Student: The site on large ribosomal subunit protein uL18 mixes aromatic and aliphatic side chains with polar and charged ones. How can a 65-residue minibinder cover the greasy parts while satisfying the polar groups it takes away from water?

The target sequence is: MRFQFKRRLSPRKRRHLRVRAKVFGTPERPRLNVFRSNKHIYAQIIDDTRGHTLVAASTLEKEVRERFPDPHPKIEEARIVGQVVGERALAKGITRVVFDRGGYKYHGRVKALADGARAAGLQF

The starting binder is: SREEAARLLREAYEETLAELRRSGAPRSIIRQFRDSYRFFLSVIPKAESVEDLLDILRIFKRVAQ

Here is the predicted structure of the unmutated complex.
């Protein structure tokens, strides 16, 4: 007679396995990471070997909002955040990144942020 | 308030950090999580409304899951 030995991965265990497959940033090619809410979008460039954010930009920053065109749909706001984080990265000598879309689909505001970062000169 | 948001962020961070340690999460995963906490803690002063503070907390709680 066979006992049930099925091991179901808990939702938490599955998240841990998924996190291990996450994009990893190095000092030579740090991780460009994105967070998005209904109102705001955030970008950071991270050295994962040290767990340090090297640069960041977001729509929470007055300096970023001052660059918004009239009108400024969310797509254009995200593009500006990408441009700002890209400019800040280049000012620190960071030219190459690996993009981490953070579990979001690569379109809309996430894509616009990436497009802005590329326009600023980041390679990825 | 910003002070209350920071307290709630710390509470969420400490709770999740304990879970990660109990589960044996790799040191690199713990480091990435700590960096996310430090990042959102640093943007709280830039929030201009209660809605912005709630956004920060909601995003971080999603990261903590």
């Amino acid at each position: 007679m066979r006992f049930q030995f099925k091991r179901r991965l808990s939702p938490r265990k599955r998240r841990h396995l998924r996190v291990r497959a996450k994009v990893f940033g190095t000092p030579e090619r740090p991780r460009l990471n994105v967070f998005r809410s209904n109102k705001h979008i955030y970008a950071q460039i991270i050295d994962d070997t040290r767990g340090h954010t090297l640069v960041a930009a977001s729509t929470l920053e007055k300096e970023v909002r001052e660059r918004f065109p009239d009108p400024h749909p969310k797509i254009e706001e995200a593009r500006i955040v990408g441009q700002v984080v890209g400019e800040r990265a280049l000012a620190k000598g960071i030219t190459r990144v690996v993009f981490d879309r953070g579990g979001y689909k690569y379109h809309g505001r996430v894509k616009a942020l990436a497009d802005g970062a590329r326009a600023a000169g980041l390679q990825f | 308030s910003r002070e209350e948001a920071a307290r709630l962020l710390r509470e969420a961070y400490e709770e999740t950090l304990a879970e990660l340690r109990r589960s044996g999460a790799p040191r690199s995963i713990i480091r990435q999580f700590r960096d996310s906490y430090r990042f959102f803690l640093s943007v709280i002063p830039k929030a201009e409304s209660v809605e912005d503070l709630l956004d920060i907390l909601r995003i971080f709680k999603r990261v903590a899951q």

Tutor: Each trial edits the best design so far, which we call the template. All structures here are modeled, so read every effect on binding as a prediction rather than a measurement.

Student: How does binding shift, if at all, with S36T/A47K/E51R?

Tutor: It is predicted to shift sharply downward. The binder's Ser36, Ala47 and Glu51 only graze target Phe35, Leu60 and Lys39, respectively, yet the variant has no reliable pose. Added positive charge near a basic target may hurt, as may a branched threonine in a helix, but the edits are not separated.

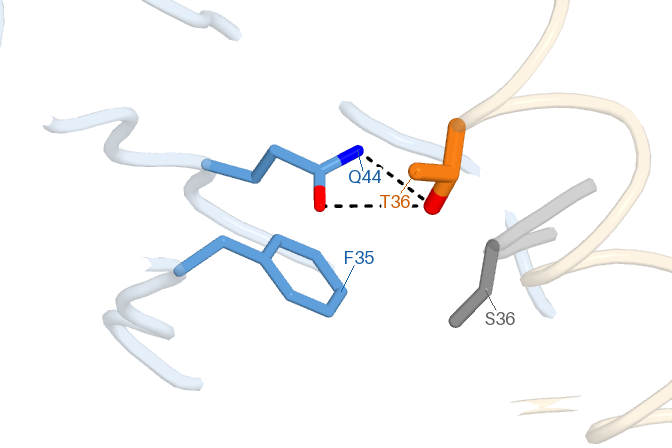
S36T is shown near target Phe35 and Gln44, with the old side chain gray, the new one orange and target residues blue. The close-ups each come from a single predicted structure, whose polar contacts are dashed; a bond that most other predictions lack is treated as absent in the text.

Student: Does S23F/E48Q/D52P weaken or strengthen the grip?

Tutor: It weakens the predicted grip. Binder Gln48 loses the salt bridge to target Arg65, while binder Pro52 still rests on target Leu60 but gives up a salt bridge to Lys39 and a hydrogen bond to His40. The pose moves, and the new Phe23 lies against target Arg7, Arg8 and Leu9, apparently without making up the loss.

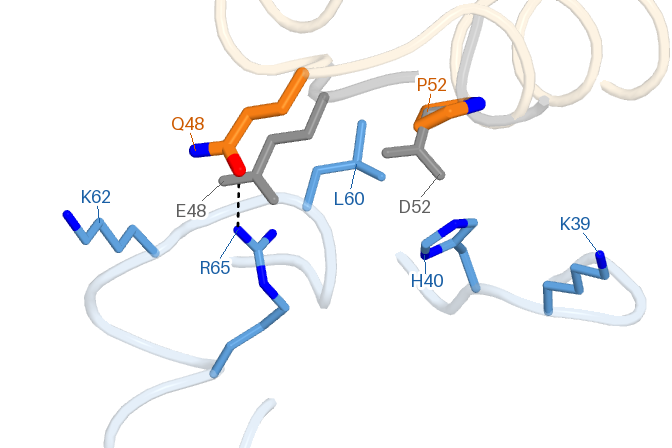
D52P and E48Q are shown with target Lys39, His40, Leu60, Lys62 and Arg65.

Student: Does E19G/P26A/E51F make this a better binder?

Tutor: No, it is predicted to be about the same, so the template stays. Binder positions 19 and 26 have no lasting contact before or after, and position 51 loses only a faint touch on target Lys39, although the pose shifts.

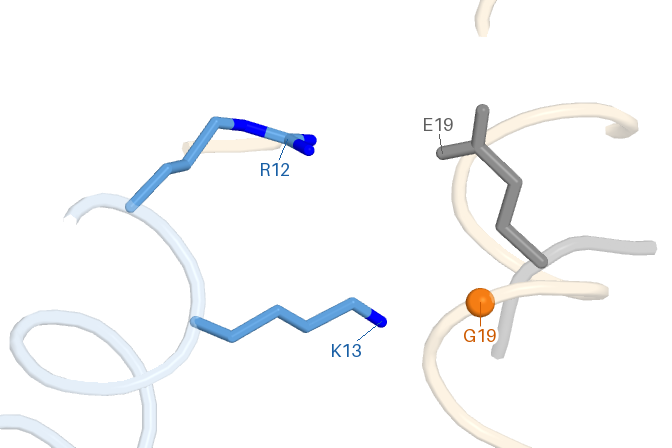
E19G is shown with target Arg12 and Lys13.

Student: Is A25Y/D52Q/R62Y worse at binding than the template?

Tutor: Yes, far worse in the prediction, with no dependable pose. Binder Ala25 has no steady contact to lose, but Asp52 pairs with target Lys39 and His40, and binder Arg62 hydrogen-bonds to the backbone of target Arg36. Removing those polar links is a plausible cause.

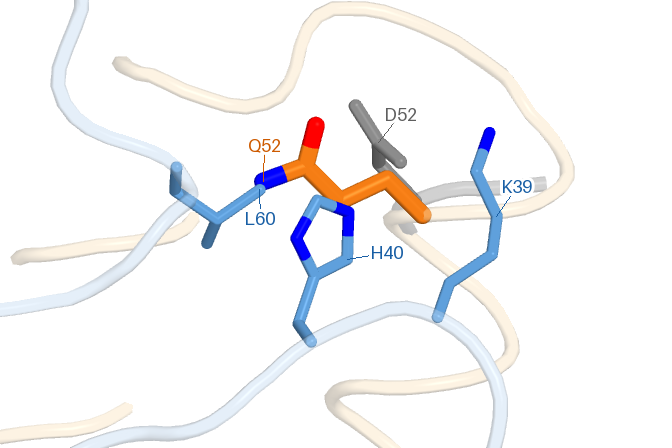
D52Q is laid onto the earlier design's pose beside target Lys39, His40 and Leu60.

Student: What happens to binding with E48Q/D52L/I56M?

Tutor: It likely falls steeply, and the variant cannot be placed with confidence. The edits neutralize the two binder acids that pair with target Arg65 and Lys39. That seems a likelier cause than replacing binder Ile56, which only brushes target Tyr42 and Leu60.

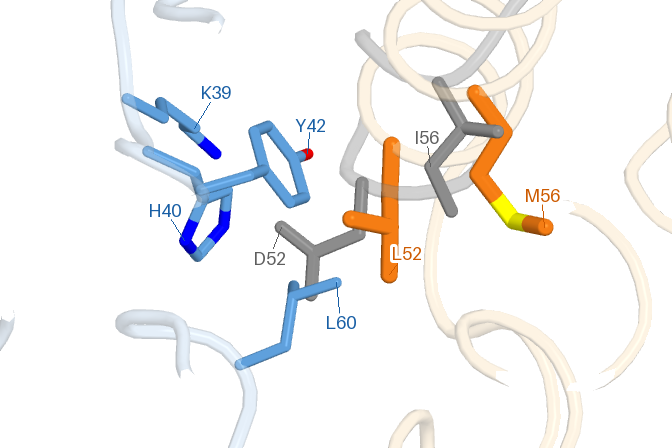
D52L and I56M are shown with target Lys39, His40, Tyr42 and Leu60.

Student: Does D52N alone bind more tightly than the template?

Tutor: No, it is expected to bind far less tightly, and no convincing pose remains. Asparagine is nearly the size of aspartate and can still hydrogen-bond, but it has no charge. This single edit suggests that the binder needs the carboxylate itself beside target Lys39 and His40.

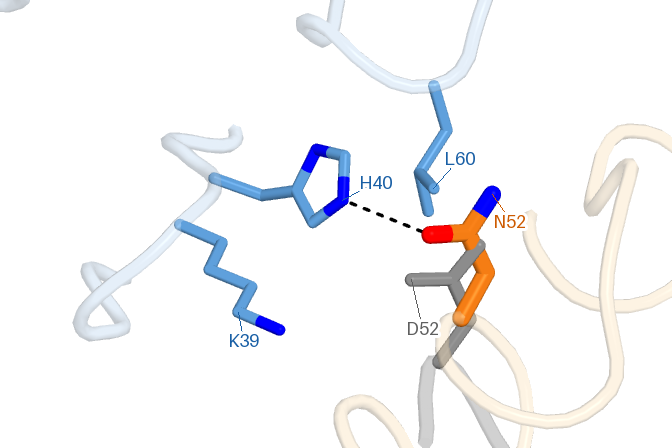
D52N is shown with target Lys39, His40 and Leu60.

Student: Which way, if any, does binding shift with F40Y?

Tutor: It shifts downward in the model. Binder Phe40 sits against target Phe35, whereas tyrosine only skims Phe35 and Gln44. As the pose moves, binder Phe39 leaves target Phe35 and Tyr42, and binder Val43 leaves target Leu60. The added hydroxyl may fit poorly here and disturb the neighboring packing.

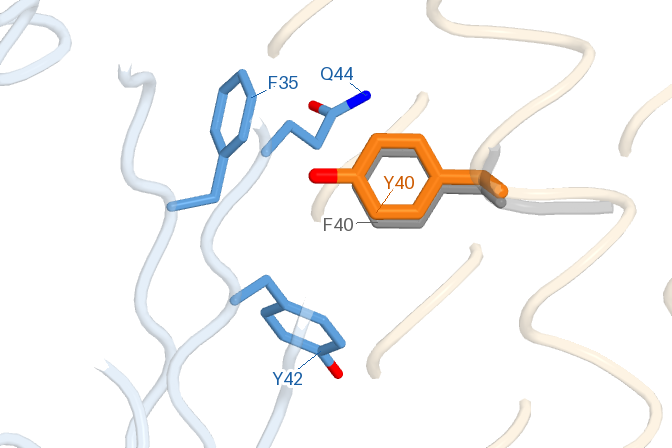
F40Y is shown with target Phe35, Tyr42 and Gln44.

Student: Does R31K/F40M/R62E strengthen or weaken the grip?

Tutor: Neither, the predicted grip is essentially unchanged. Binder Met40 stays on target Phe35, so a flexible nonpolar side chain seems acceptable. Binder position 31 trades packing on target Gly51 for a hydrogen bond to the Asp48 backbone, while binder Glu62 loses the bond to target Arg36. The shifted pose brings other gains and losses, which may cancel.

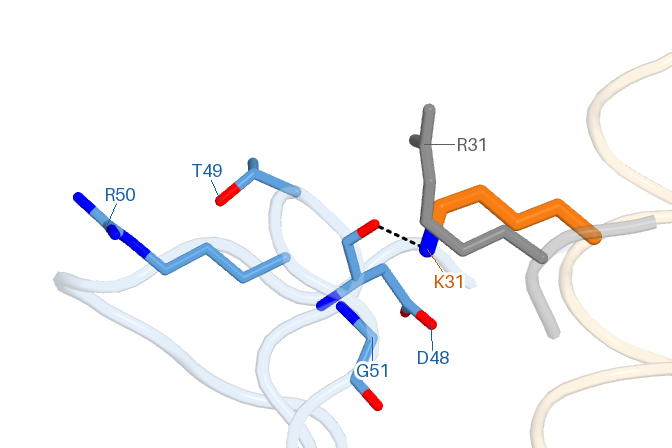
R31K is shown with target Asp48, Thr49, Arg50 and Gly51.

Student: Does E19Q/F40M/V63E improve the binder?

Tutor: No, its computed binding is much the same. Binder Met40 and Glu63 both retain contact with target Phe35, and the glutamate adds a salt bridge to target Arg20 in a shifted pose. Binder Gln19 just reaches target Leu9. The new ion pair may only repay the cost of taking its charges out of water.

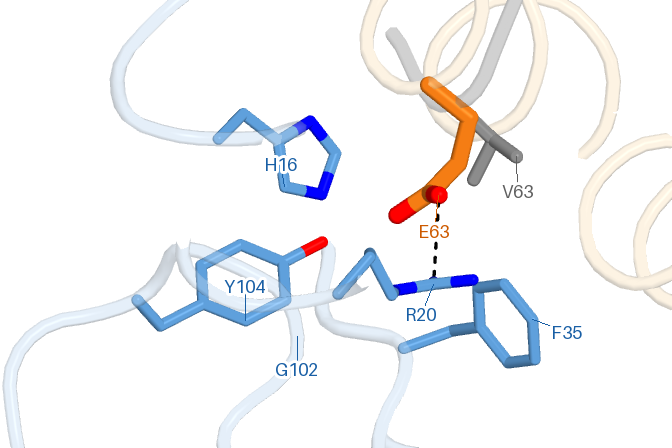
V63E is shown with target His16, Arg20, Phe35 and Tyr104.

Student: Is L20I/F39I/E51N worse at binding than the template?

Tutor: Yes, it is predicted to be much worse, with no trustworthy pose. Binder Phe39 spans target Phe35, Tyr42, Gln44 and Ala56, a strand surface that isoleucine may cover poorly. Binder Leu20 and Glu51 make little or no target contact, though their edits could affect the binder's own helices.

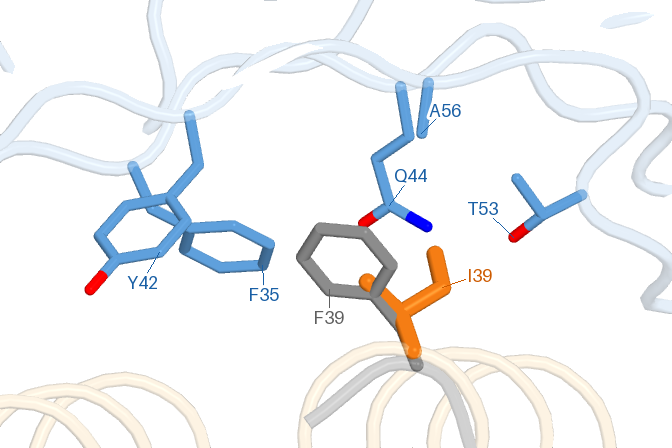
F39I is laid onto the earlier design's pose among target Phe35, Tyr42, Gln44, Thr53 and Ala56.

Student: What happens to binding with L20N/E51Q/R62D?

Tutor: It likely drops a long way, and the placement becomes uncertain. Aspartate cannot replace binder Arg62's hydrogen bond to target Arg36, but glutamate there is tolerated in another combination, so the contacts do not fully explain this. Polar asparagine in place of binder Leu20 might destabilize the fold.

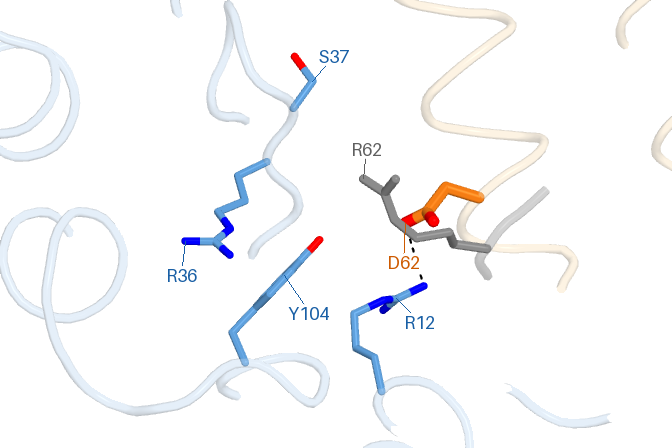
R62D is shown with target Arg12, Arg36, Ser37 and Tyr104.

Student: Does E19M bind more tightly than the template?

Tutor: No, about as tightly, by prediction. Binder Glu19 has no steady partner, while methionine settles on target Leu9. The pose shifts, bringing binder Ser23 onto that leucine and binder Ile29 onto target Ala21, but these peripheral contacts seem to add little.

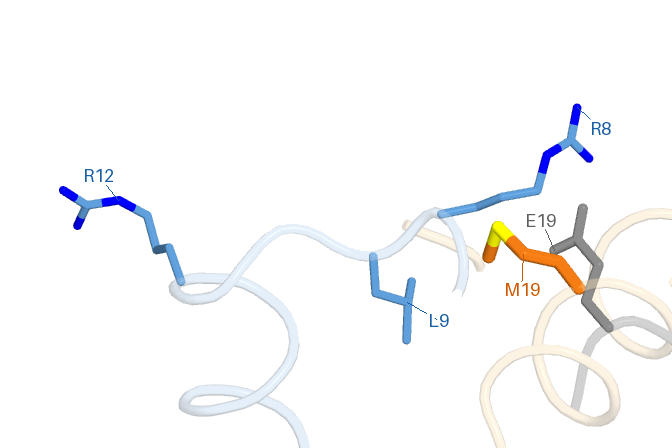
E19M is shown with target Arg8, Leu9 and Arg12.

Student: How does binding shift, if at all, with E51H?

Tutor: It shows no clear predicted shift. Binder Glu51 scarcely meets target Lys39, whereas histidine leans on it and forms a hydrogen bond in an altered pose. That may merely replace the lost charge attraction. The starting design remains the template.

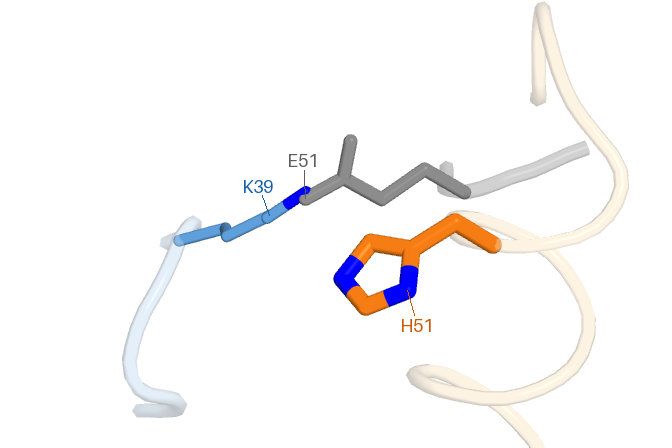
E51H is shown with target Lys39.

Student: Does V43L/D52L/D55N weaken or strengthen the grip?

Tutor: It greatly weakens the modeled grip and leaves no reliable pose. In the template, binder Val43 touches target Leu60 and binder Asp55 hydrogen-bonds to target Ser37. Given D52N, losing the binder's Asp52 could suffice, so this trial says little about the other two edits.

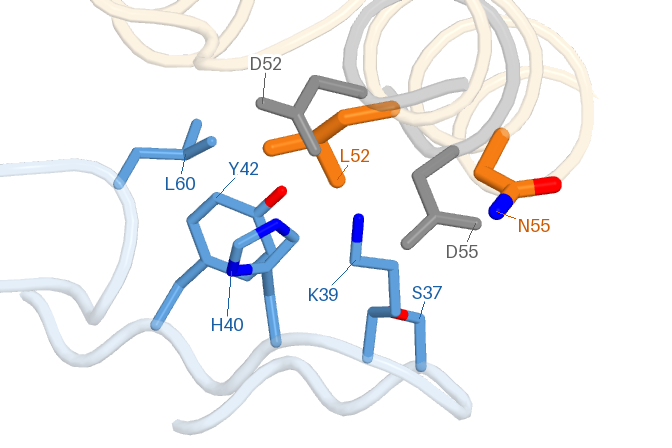
D52L and D55N are laid onto the earlier design's pose near target Ser37, Lys39, His40, Tyr42 and Leu60.

Student: Does D35T make this a better binder?

Tutor: Yes, it is predicted to, and this variant becomes the template. Binder Asp35 hydrogen-bonds to target Gln44 and Thr53 and touches Gly51. Threonine gives up those bonds, packs against target Ile46 and Gly51, and bonds to the Gly51 backbone. Binder Arg31 also gains a bond to the backbone of target Asp48. A neutral side chain with a methyl and a hydroxyl probably suits this partly nonpolar spot near an acid.

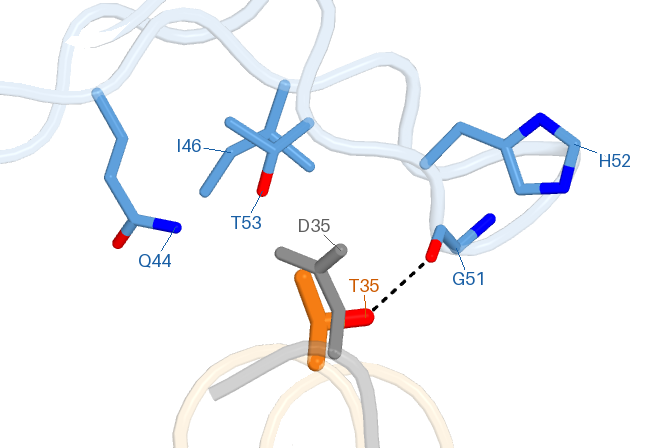
D35T is shown with target Gln44, Ile46, Gly51 and Thr53.

Student: Is F40I/D55G/I59A worse at binding than this new template?

Tutor: Yes, far worse in the model. Binder Ile40 keeps target Phe35 but loses Tyr42, and binder Gly55 drops the hydrogen bond to target Ser37. Where binder Ile59 covers target Phe35, Ser37 and Tyr42, alanine only grazes Arg36 and Tyr104. The pose moves and binder Asp52 leaves target Leu60. Together, the smaller side chains probably leave the interface underfilled.

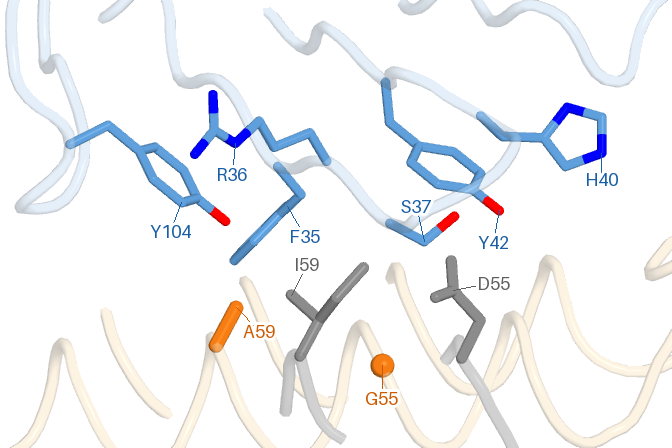
I59A and D55G are shown with target Phe35, Arg36, Ser37, His40, Tyr42 and Tyr104.

Student: What happens to binding with D52Y?

Tutor: It likely goes down sharply. Tyrosine lies against target His40 and Leu60 but lacks the aspartate's hydrogen bond to that histidine. Binder Asp55 gains a bond to target Tyr42, while binder Phe39 loses target Phe35. Bulk appears to be no substitute for a short acid here.

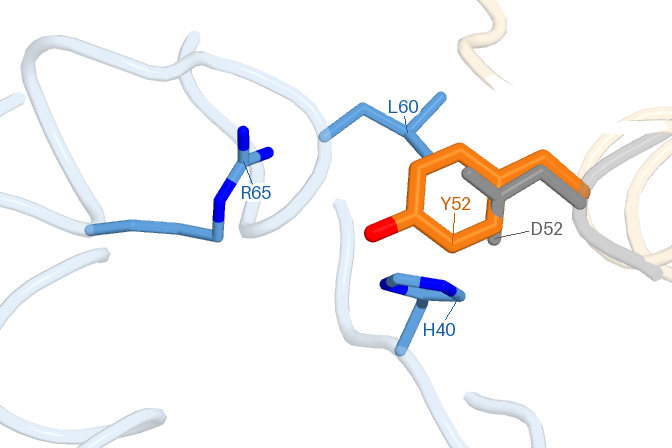
D52Y is shown with target His40, Leu60 and Arg65.

Student: Does V43Q/K46L/I59V bind more tightly than the template?

Tutor: Yes, it is predicted to bind more tightly, and all three edits are kept. Binder position 43 leaves target Leu60 as glutamine reaches Tyr42 and hydrogen-bonds to Ser58. Binder Leu46 now covers target Leu60, which lysine only brushes. Binder Val59 keeps target Phe35 and Ser37 but releases Tyr42, while binder Asp55 gains a bond to that tyrosine and contact with target His40. The edits may complement one another, and none can be credited alone.

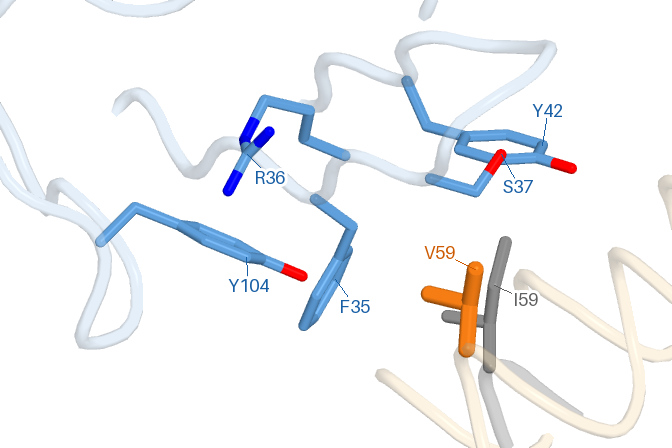
I59V is shown with target Phe35, Arg36, Ser37, Tyr42 and Tyr104.

Student: Which design is best overall?

Tutor: The one carrying D35T/V43Q/K46L/I59V, which has a confidently modeled interface and is predicted to bind far better than the start.

Its sequence is: SREEAARLLREAYEETLAELRRSGAPRSIIRQFRTSYRFFLSQIPLAESVEDLLDILRVFKRVAQ

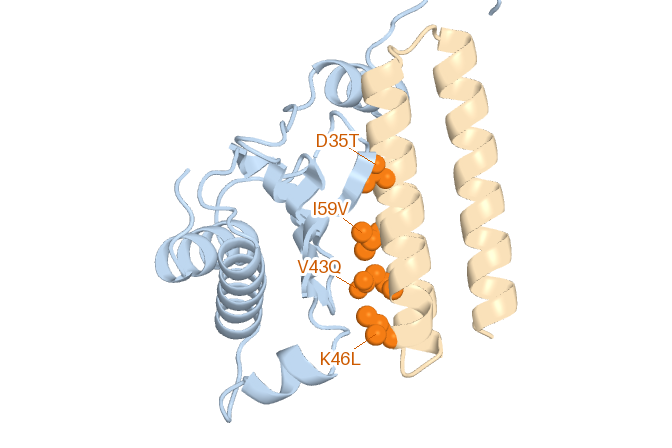
The whole final complex is shown with the target pale blue, the binder pale orange and side chains that differ from the start as orange spheres.

Student: What does this target want from a binder?

Tutor: The predictions most clearly favor aspartate at binder position 52, beside target Lys39 and His40. Every variant that replaces it fares worse, even with asparagine alone. They also favor nonpolar cover around target Phe35 and Tyr42, supplied by binder Phe39, Phe40, Val59 and Val63. Judging from combined edits, methionine can serve at 40, and either isoleucine or valine at 59.

Around that center, they favor a small, neutral threonine at binder position 35, facing target Ile46 and Gly51. Binder Gln43 against target Ser58 and binder Leu46 against target Leu60 are favored as a set with I59V. The best design also keeps binder Glu48, Asp55 and Arg62 as polar partners for target Arg65, Ser37 and the Arg36 backbone, though none is tested alone.

The predictions argue against losing the binder's acid at 52 or adding a ring hydroxyl at 40. Less certainly, they argue against removing the ring at 39 or shrinking 55 and 59 together. Extra contacts from binder positions 19, 51 and 63 bring no clear predicted gain.